# A nanobody against a helical face of a phosphopantetheine-binding protein

The site on the phosphopantetheine-binding protein from Sphingobacterium sp. ML3W posed a mixed chemical problem. Its helices presented leucine, isoleucine and alanine alongside glutamate and lysine, so a binder had to cover nonpolar surface while leaving the nearby charges with partners or access to water.

Target sequence: MPDPDEGLLGTGTEYVGARNAVESLLVLIWEEVLGRSGIGIHDNFFDLGGNSLKAMELSLLVRKKIDAKIDLRKLFLHADIESLAAEIDHALWFGKADNVKTDDENKTYISV

Starting nanobody (VHH) sequence: EVQLVESGGGLVQAGGSLRLSCVASGIIDDDAVLAWYRQPPGNERDWVATIYKSKEVYADSVKGRFTVSRDNAKNTLYLQMNSLEPEDTATYYCWDFGNKIWGQGTLVTVSS

Here is the predicted structure of the unmutated complex.
């Protein structure tokens, strides 16, 4: 279903909202960097007004907020949130469920 | 060393409401990216909502019924849950993206 957009460039892409935590984080970071709202996970960063400077800002925020490096070449190849989130998710989220370190403050049941 | 403590869970009738709290031992400010997850009995943790600055993103299954908010003065993240359904029965966890920590969880049981 099309969603009302706030004057986004004619992407033609149907809106699909975030489906997991990494996608939700990227939606929020992109909206900050691009100064927009209503960003879907299939929207293209550069179609929404992204450029090299904003891509650098994006990578710095992702590093700061979740300690994940974005390869800028991958951003230019996979310019949508769904693709970027999938790559980040493998690096970050498997650690909390598959992490072999046991900390008492975590309720994760871990096999070491 | 940051810790997260969830509270406010309990038994509630379908159609009812609960407000969950997550108190952090460290500073929560607008720069923090915070999320709620839930783990239904016998299932994996599912993302529920994320908050960053003045923006929130919700999973489709809870949109319009749940509201995430924060009170920076109290270092507390909230989840207001309305129109609860038996499918909302789960242990609810808060997550801090920056510190990569979970709380202990608080159990919500929704009876039909």
């Amino acid at each position: 279903m099309p969603d009302p957009d706030e004057g986004l460039l004619g992407t033609g892409t149907e809106y699909v909202g975030a489906r997991n935590a990494v996608e939700s984080l990227l939606v929020l970071i992109w909206e900050e960097v691009l100064g927009r709202s209503g960003i879907g996970i299939h929207d293209n960063f550069f179609d929404l007004g992204g450029n090299s400077l904003k891509a650098m800002e994006l990578s710095l925020l992702v590093r700061k907020k979740i300690d994940a490096k974005i390869d800028l070449r991958k951003l230019f190849l996979h310019a949508d949130i769904e693709s970027l989130a999938a790559e980040i998710d493998h690096a970050l989220w498997f650690g909390k469920a598959d992490n072999v370190k046991t900390d008492d403050e975590n309720k994760t049941y871990i096999s070491v | 060393e940051v810790q997260l403590v969830e509270s406010g869970g309990g038994l509630v009738q379908a159609g009812g409401s609960l407000r969950l709290s997550c108190v952090a031992s460290g500073i929560i400010d607008d720069d923090a990216v915070l999320a709620w997850y839930r783990q239904p009995p016998g299932n994996e943790r599912d993302w529920v909502a994320t908050i960053y600055k003045s923006k929130e993103v919700y999973a489709d299954s809870v949109k319009g019924r749940f509201t995430v908010s924060r009170d920076n003065a109290k270092n507390t993240l909230y989840l207001q849950m309305n129109s609860l359904e038996p499918e909302d029965t789960a242990t609810y966890y808060c997550w801090d993206f920056g510190n990569k920590i979970w709380g202990q969880g608080t159990l919500v049981t929704v009876s039909s």

Every structure and every effect on binding described here was a computational prediction, and none was measured. Residues are numbered sequentially along each chain, without an antibody numbering scheme.

In the starting model, the binder's framework residue Trp47 covered target residues Ala18 to Ala21 and Ser24. CDR2 lay along target Ser24, Leu28, Glu31 and Glu32, while CDR1 reached target Leu25, Lys64 and Lys65. CDR3 met target Ala21, Leu25 and Ile66. Each trial was built on and compared with the working design, the best sequence up to that point.

## Trial 1: G98A

Scoring placed G98A level with the working design in predicted binding. The binder's CDR3 residue Gly98 only grazed target Lys65, and alanine did the same, so the added methyl group found nothing new. Glycine was retained.

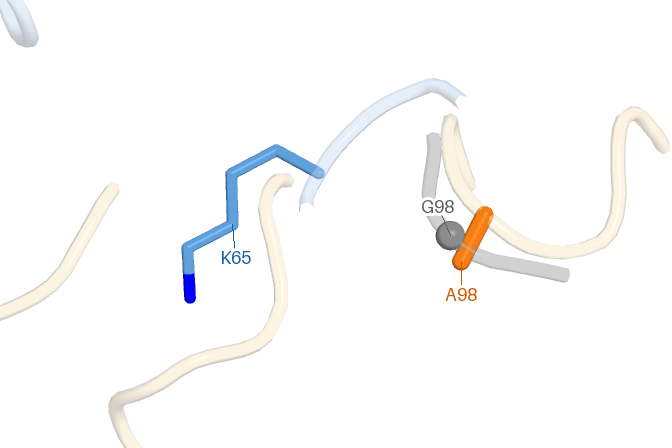
G98A beside target Lys65, with the old side chain in gray, the new one in orange and target residues in blue. Each close-up shows one of several predicted models, with close polar atoms joined by dashes; a bond that most other predictions lack is treated as absent in the text.

## Trial 2: F97L

With F97L, the complex was predicted to form less readily. In CDR3, Phe97 had rested against target Ala21, Leu25 and Ile66. Leucine no longer reached Ala21, the pose shifted, and binder Val33 came away from target Lys65. The smaller side chain probably covered this nonpolar patch less completely, and the mutation was dropped.

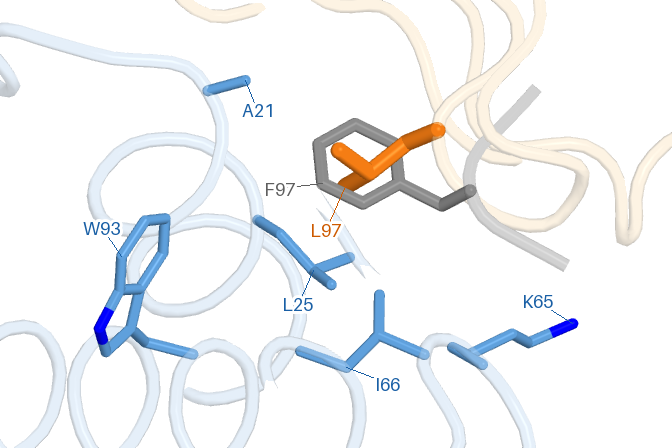
F97L with target Ala21, Leu25, Lys65, Ile66 and Trp93.

## Trial 3: Y52W

The binder carrying Y52W outperformed the working design in predicted binding. Tyr52 in CDR2 had lain against target Leu28, Glu32 and Lys65 and hydrogen-bonded to Glu32. Tryptophan gave up that bond but kept the packing and extended it to target Ile29 and Leu61, suggesting a benefit from the larger ring's nonpolar reach.

The pose shifted as well. Binder Lys55 moved its salt bridge from target Glu31 to Glu32, and binder Lys100 lost its hydrogen bond to the backbone of target Ile66. Y52W was carried forward.

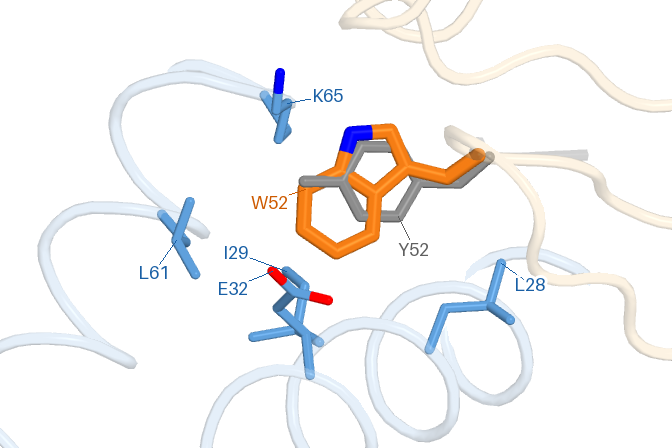
Y52W among target Leu28, Ile29, Glu32, Leu61 and Lys65.

## Trial 4: T50W

T50W, within CDR2, strongly disfavored binding in the prediction. Binder Thr50 had hydrogen-bonded to target Ser24 and touched Leu28. Tryptophan contacted target Ala21, Ser24, Leu25 and Leu28, with hydrogen bonds to Ser24 and the Ala21 backbone.

The binder moved, however. Its Tyr37 left target Ala21 and its Trp47 left target Ala18 and Arg19, although its Lys100 picked up target Asp67. The bulky ring may have levered the framework away from the target, and it was not kept.

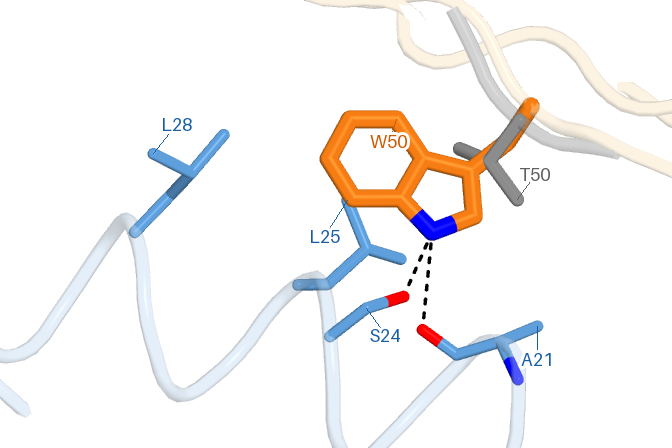
T50W with target Ala21, Ser24, Leu25 and Leu28, the old binder laid onto the new pose.

## Trial 5: V33P

Put simply, V33P was predicted to make the binder stick more tightly. At this CDR1 position, proline touched target Leu25 and Lys65 just as valine had, and the changes lay elsewhere. Binder Trp52 reached target Leu25, binder Gly98 formed a backbone-to-backbone hydrogen bond with target Lys65, and binder Lys100 regained the backbone of target Ile66.

In exchange, the binder's Asp31, Thr50 and Val57 lost contact with target Lys64, Leu28 and Val27, respectively. Proline restricts the backbone and may have helped seat the neighboring loops. V33P joined Y52W in the working design.

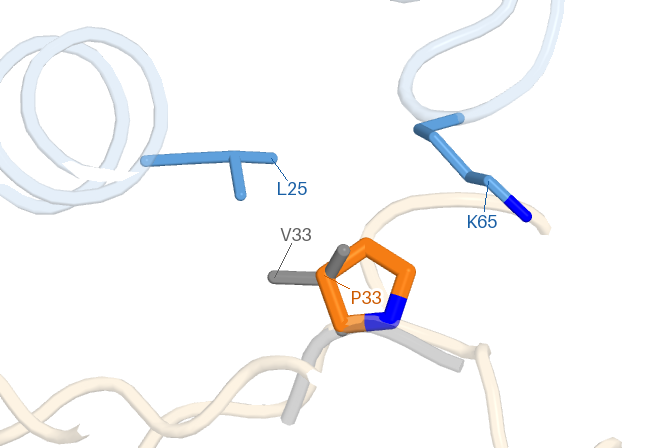
V33P beside target Leu25 and Lys65.

## Trial 6: V57A

V57A scored about even with the working design for predicted binding. Shortening this CDR2 side chain removed its contact with target Ser24 but preserved the one with Leu28, while binder Lys55 settled against target Glu31 and Glu32. Valine's extra bulk appeared dispensable, but with no gain the mutation was set aside.

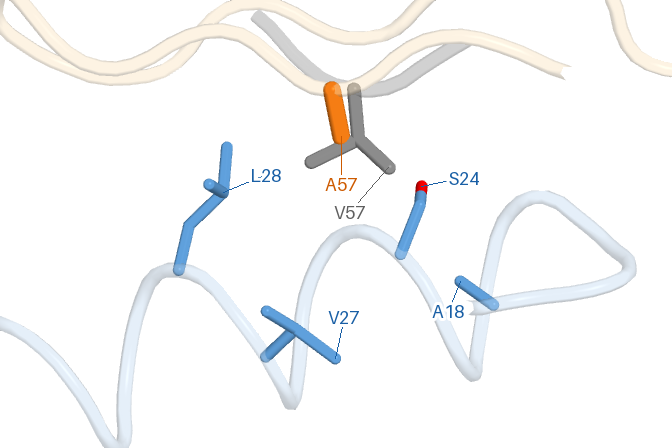
V57A with target Ala18, Ser24, Val27 and Leu28.

## Trial 7: F97G and K100T

With F97G and K100T together in CDR3, the modelled complex formed far less readily. Glycine abandoned the packing on target Ala21 and Leu25. Binder Lys100 had bonded to the backbone of target Ile66, paired with Asp67 and touched Leu92, whereas threonine met only target Lys96.

New contacts from binder Tyr37 and Trp95 to target Ala21 did not make up the difference. Either mutation could have contributed to the loss, and both were discarded.

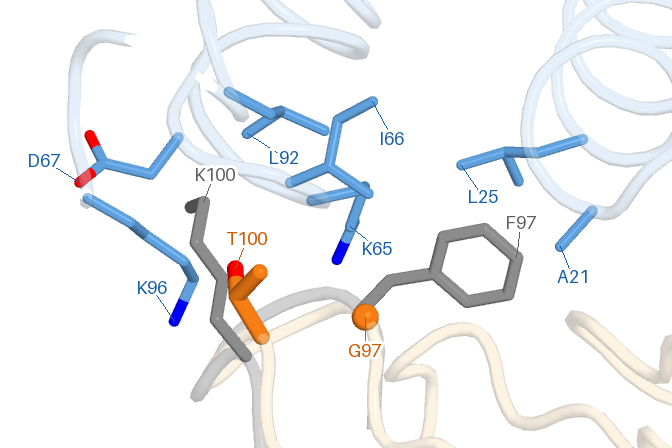
F97G and K100T with target Ala21, Leu25, Ile66, Asp67, Leu92 and Lys96.

## Trial 8: F97L

The binder carrying F97L, now alongside Trp52 and Pro33, underperformed the working design in predicted binding. This time leucine kept target Ala21 and Leu25 and added Ile66, while binder Tyr37 and Thr50 gained contacts with target Ala21 and Ser24, respectively. The backbone bond between binder Gly98 and target Lys65 disappeared.

Losing Ala21 therefore could not explain both leucine results. The flat ring's shape, or its support of the loop, may have mattered more. Phe97 stayed.

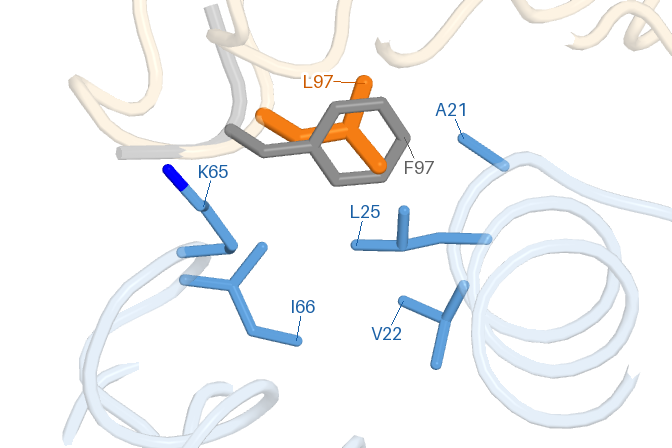
F97L with target Ala21, Val22, Leu25, Lys65 and Ile66.

## Trial 9: K53N

K53N, within CDR2, had a neutral influence on predicted binding. Binder Lys53 had leaned on target Glu32 and formed a salt bridge with it, and asparagine substituted a hydrogen bond. A neutral donor apparently served this carboxylate about as well as a positive charge. The working design kept lysine.

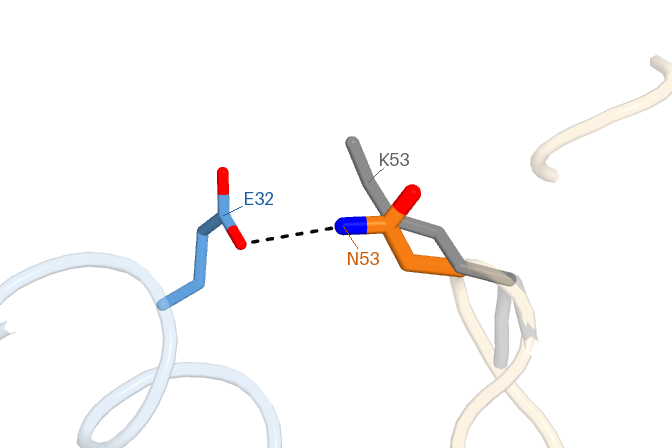
K53N beside target Glu32.

## Trial 10: F97D

F97D was predicted to make the binder stick far less tightly. Aspartate only brushed target Leu25 and Lys65, where the ring had packed against Ala21 and Leu25. In the shifted pose, binder Trp52 lost target Leu25, and binder Gly98 and Lys100 lost their hydrogen bonds to the target backbone, though the binder's Thr50, Lys55 and Val57 gained packing.

A short, charged group was probably a poor substitute on nonpolar surface, where shedding water is costly. The mutation was rejected.

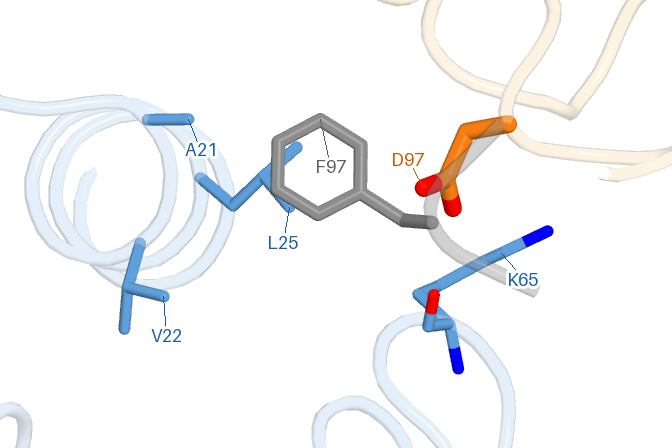
F97D with target Ala21, Val22, Leu25 and Lys65.

## Trial 11: W95F and G98F

Scoring put the CDR3 pair W95F and G98F on a par with the working design in predicted binding. Binder Trp95 had made no consistent target contact, and its replacement merely skimmed target Trp93. Binder Phe98 lay against target Lys64, Lys65 and Asp67 but lacked glycine's backbone bond to Lys65. These changes may have offset each other, and neither mutation was adopted.

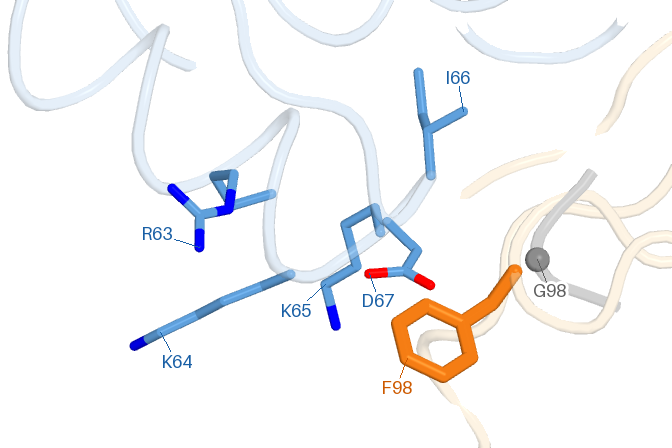
G98F with target Arg63, Lys64, Lys65, Ile66 and Asp67.

## Trial 12: W52Y and K55R

After W52Y and K55R in CDR2, the complex was predicted to form as readily as before. Tyrosine retained target Leu25, Leu28, Ile29 and Lys65, lost Leu61, and exchanged packing on Glu32 for a hydrogen bond. Binder Arg55 formed a salt bridge with target Glu31, whereas lysine had rested on Leu28.

Arginine may have compensated for the smaller ring, or tyrosine may have fitted better with Pro33 present. The trial could not separate these possibilities, and the working design was unchanged.

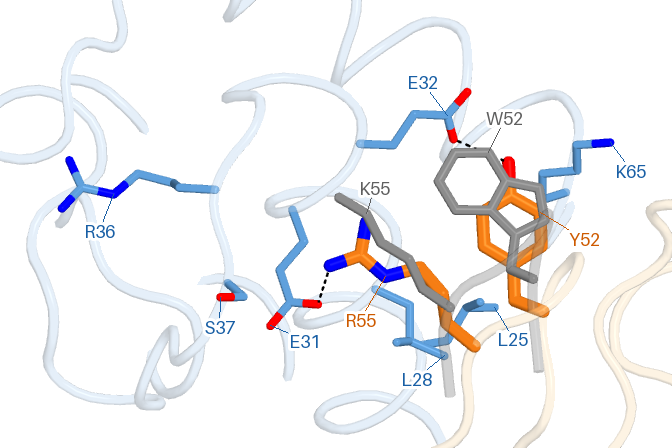
W52Y and K55R with target Leu25, Leu28, Glu31, Glu32 and Lys65.

## Trial 13: T50H

The binder carrying T50H fell far short of the working design in predicted binding. Threonine had hydrogen-bonded to target Ser24, but the histidine variant could not be placed reliably, leaving no contacts to explain the result. Taken with T50W, it suggested that this position had little room for a ring. Thr50 was retained.

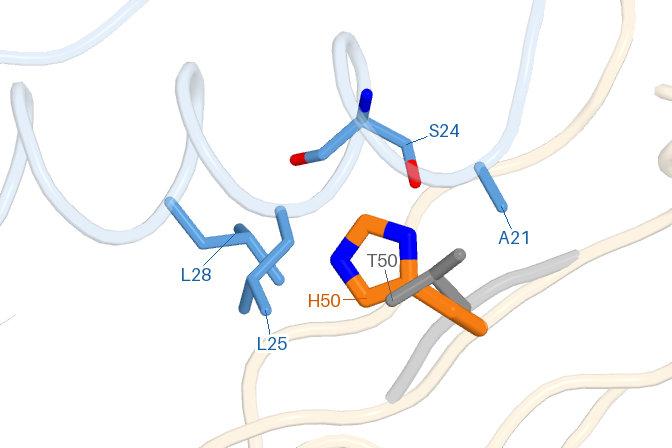
T50H laid onto the earlier design's pose, with target Ala21, Ser24, Leu25 and Leu28.

## Trial 14: K55P and F97V

K55P in CDR2 and F97V in CDR3 together strongly disfavored modelled binding. Proline preserved lysine's contact with target Leu28, while valine kept target Leu25 but traded Ala21 for Ile66. As the pose shifted, binder Tyr37 bonded to the backbone of target Ala21, binder Trp52 left target Glu32, and binder Gly98 lost its bond to target Lys65.

The result fitted the other replacements of Phe97, although proline could also have contributed. Both mutations were dropped.

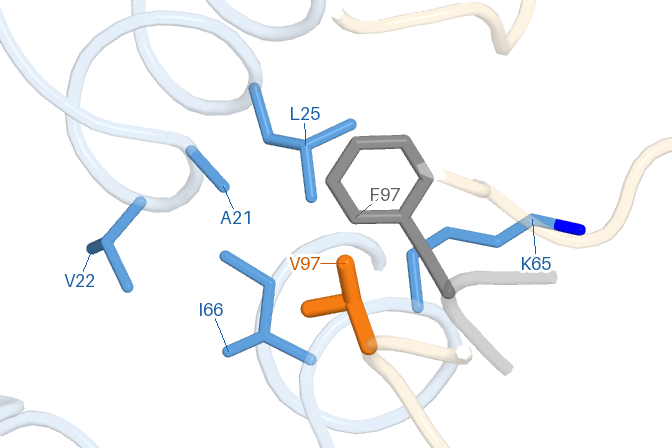
F97V with target Ala21, Val22, Leu25, Lys65 and Ile66.

## Trial 15: F97A

On its own, F97A was predicted to make the binder hold the target far less tightly. Packing on target Ala21 and Leu25 gave way to glancing contact with Leu25, Lys65 and Ile66, and binder Trp95 came to touch Ala21. Removing the ring was thus enough for a large loss without any added charge, probably because the patch was left underfilled. Phenylalanine remained.

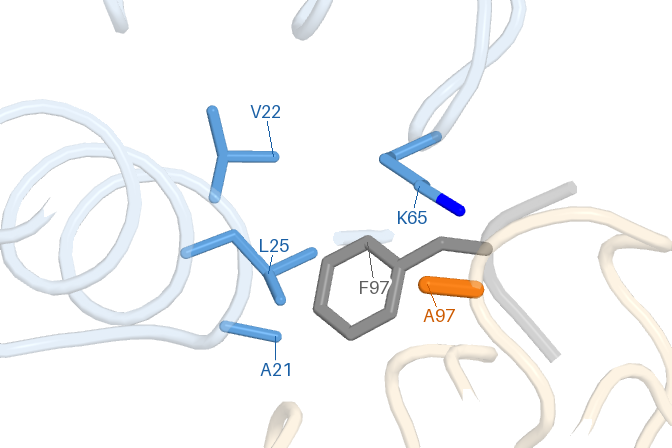
F97A with target Ala21, Val22, Leu25 and Lys65.

## Trial 16: E56T and G98K

Scoring placed E56T with G98K above the working design in predicted binding. In CDR2, Glu56 had lacked a stable target contact, and threonine only grazed target Leu28. In CDR3, Lys98 sat loosely by target Lys64, Lys65, Ile66 and Asp67, without glycine's backbone bond.

These contacts did not explain the gain. Both mutations made the binder more positive, which might have suited the target's acidic residues, but neither was tested alone. Both were carried forward.

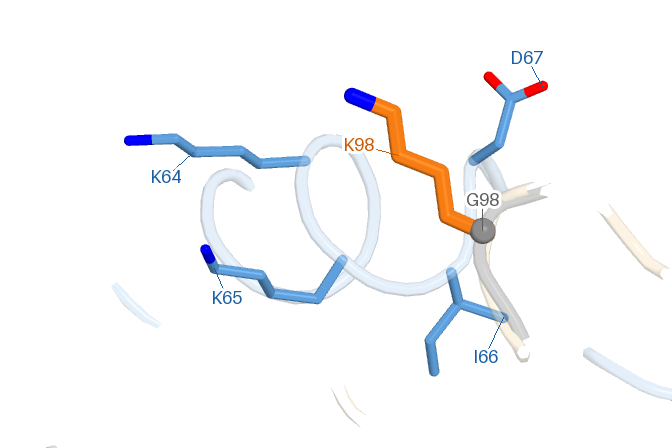
G98K with target Lys64, Lys65, Ile66 and Asp67.

## Trial 17: D29E

With D29E, the modelled complex formed about as readily as before. Asp29 in CDR1 had scarcely reached target Lys65, and the longer glutamate made a salt bridge to it as the pose shifted. The new pairing may have added little because binder Asp31 already paired with that lysine in the working design. The mutation was not kept.

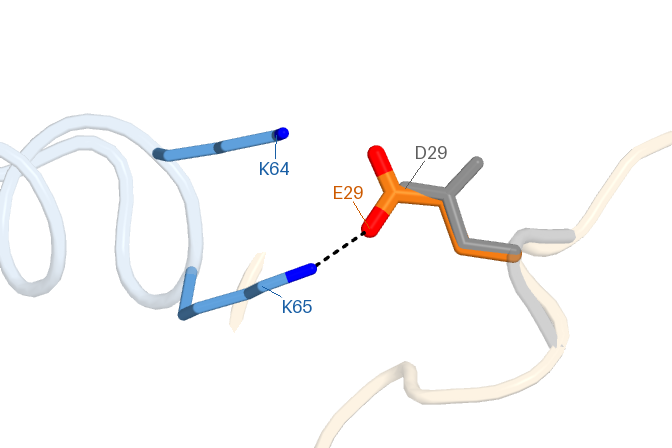
D29E beside target Lys64 and Lys65.

## Trial 18: I101L

The binder carrying I101L matched the working design in predicted binding. Neither isoleucine nor leucine at this CDR3 position made a persistent contact with the target, consistent with a conservative change having little effect. Isoleucine stayed.

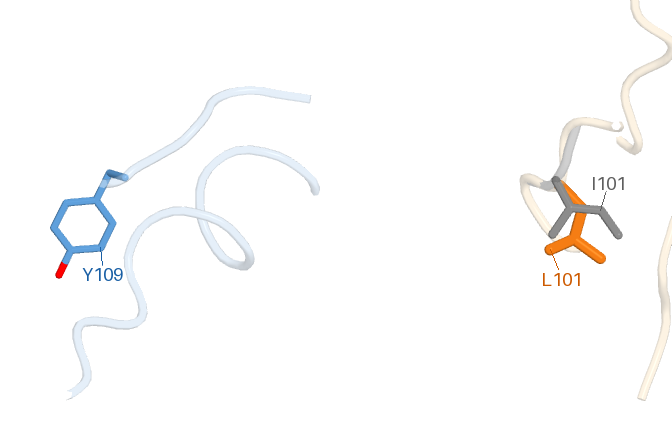
I101L with target Tyr109.

## Trial 19: D31W and T56V

D31W and T56V were predicted to leave the binder sticking much as before. In CDR1, tryptophan replaced the salt bridge from Asp31 to target Lys65 with a marginal contact. In CDR2, valine lost threonine's faint contact with target Leu28. Neither interaction appeared essential, although opposing effects could have cancelled. Neither mutation was adopted.

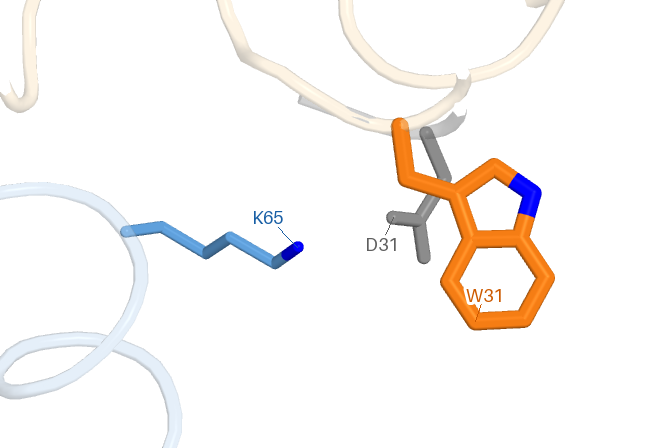
D31W beside target Lys65.

## The design with V33P, Y52W, E56T and G98K

The best design overall carried V33P, Y52W, E56T and G98K. Its predicted binding was far better than that of the starting nanobody, and its interface was modelled with confidence.

Final sequence: EVQLVESGGGLVQAGGSLRLSCVASGIIDDDAPLAWYRQPPGNERDWVATIWKSKTVYADSVKGRFTVSRDNAKNTLYLQMNSLEPEDTATYYCWDFKNKIWGQGTLVTVSS

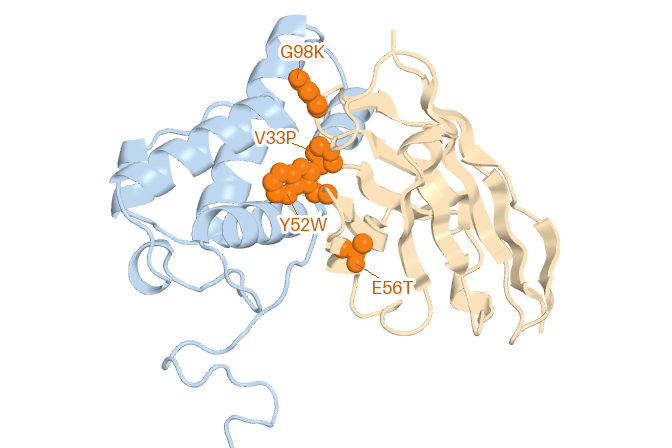
The whole final complex, with the target in pale blue, the binder in pale orange and the side chains changed by V33P, Y52W, E56T and G98K as orange spheres.

## What this target wanted from a binder

The predictions favored aromatic side chains over the target's nonpolar helical surface. Binder Phe97 covered target Ala21 and Leu25, and binder Trp52 spanned target Leu25, Leu28, Ile29, Glu32, Leu61 and Lys65. Tyrosine at 52 kept pace in a variant that also held Pro33 and Arg55. Proline was preferred to valine at binder position 33, against target Leu25 and Lys65, and small, hydrogen-bonding threonine was preferred at 50, beside target Ser24. The framework's Tyr37 and Trp47 covered the region around target Ala21, though neither was mutated.

The polar edges were more permissive. Lysine or asparagine at binder position 53 suited target Glu32, and an extra salt bridge to target Lys65 brought no predicted gain. Binder Thr56 and Lys98 were favored as a pair, for reasons the contacts left open. Binder Lys100 bonded to the backbone of target Ile66, but its contribution was never isolated.

The predictions argued most clearly against smaller or acidic side chains at binder position 97 and against rings at position 50, even one that made more contacts of its own.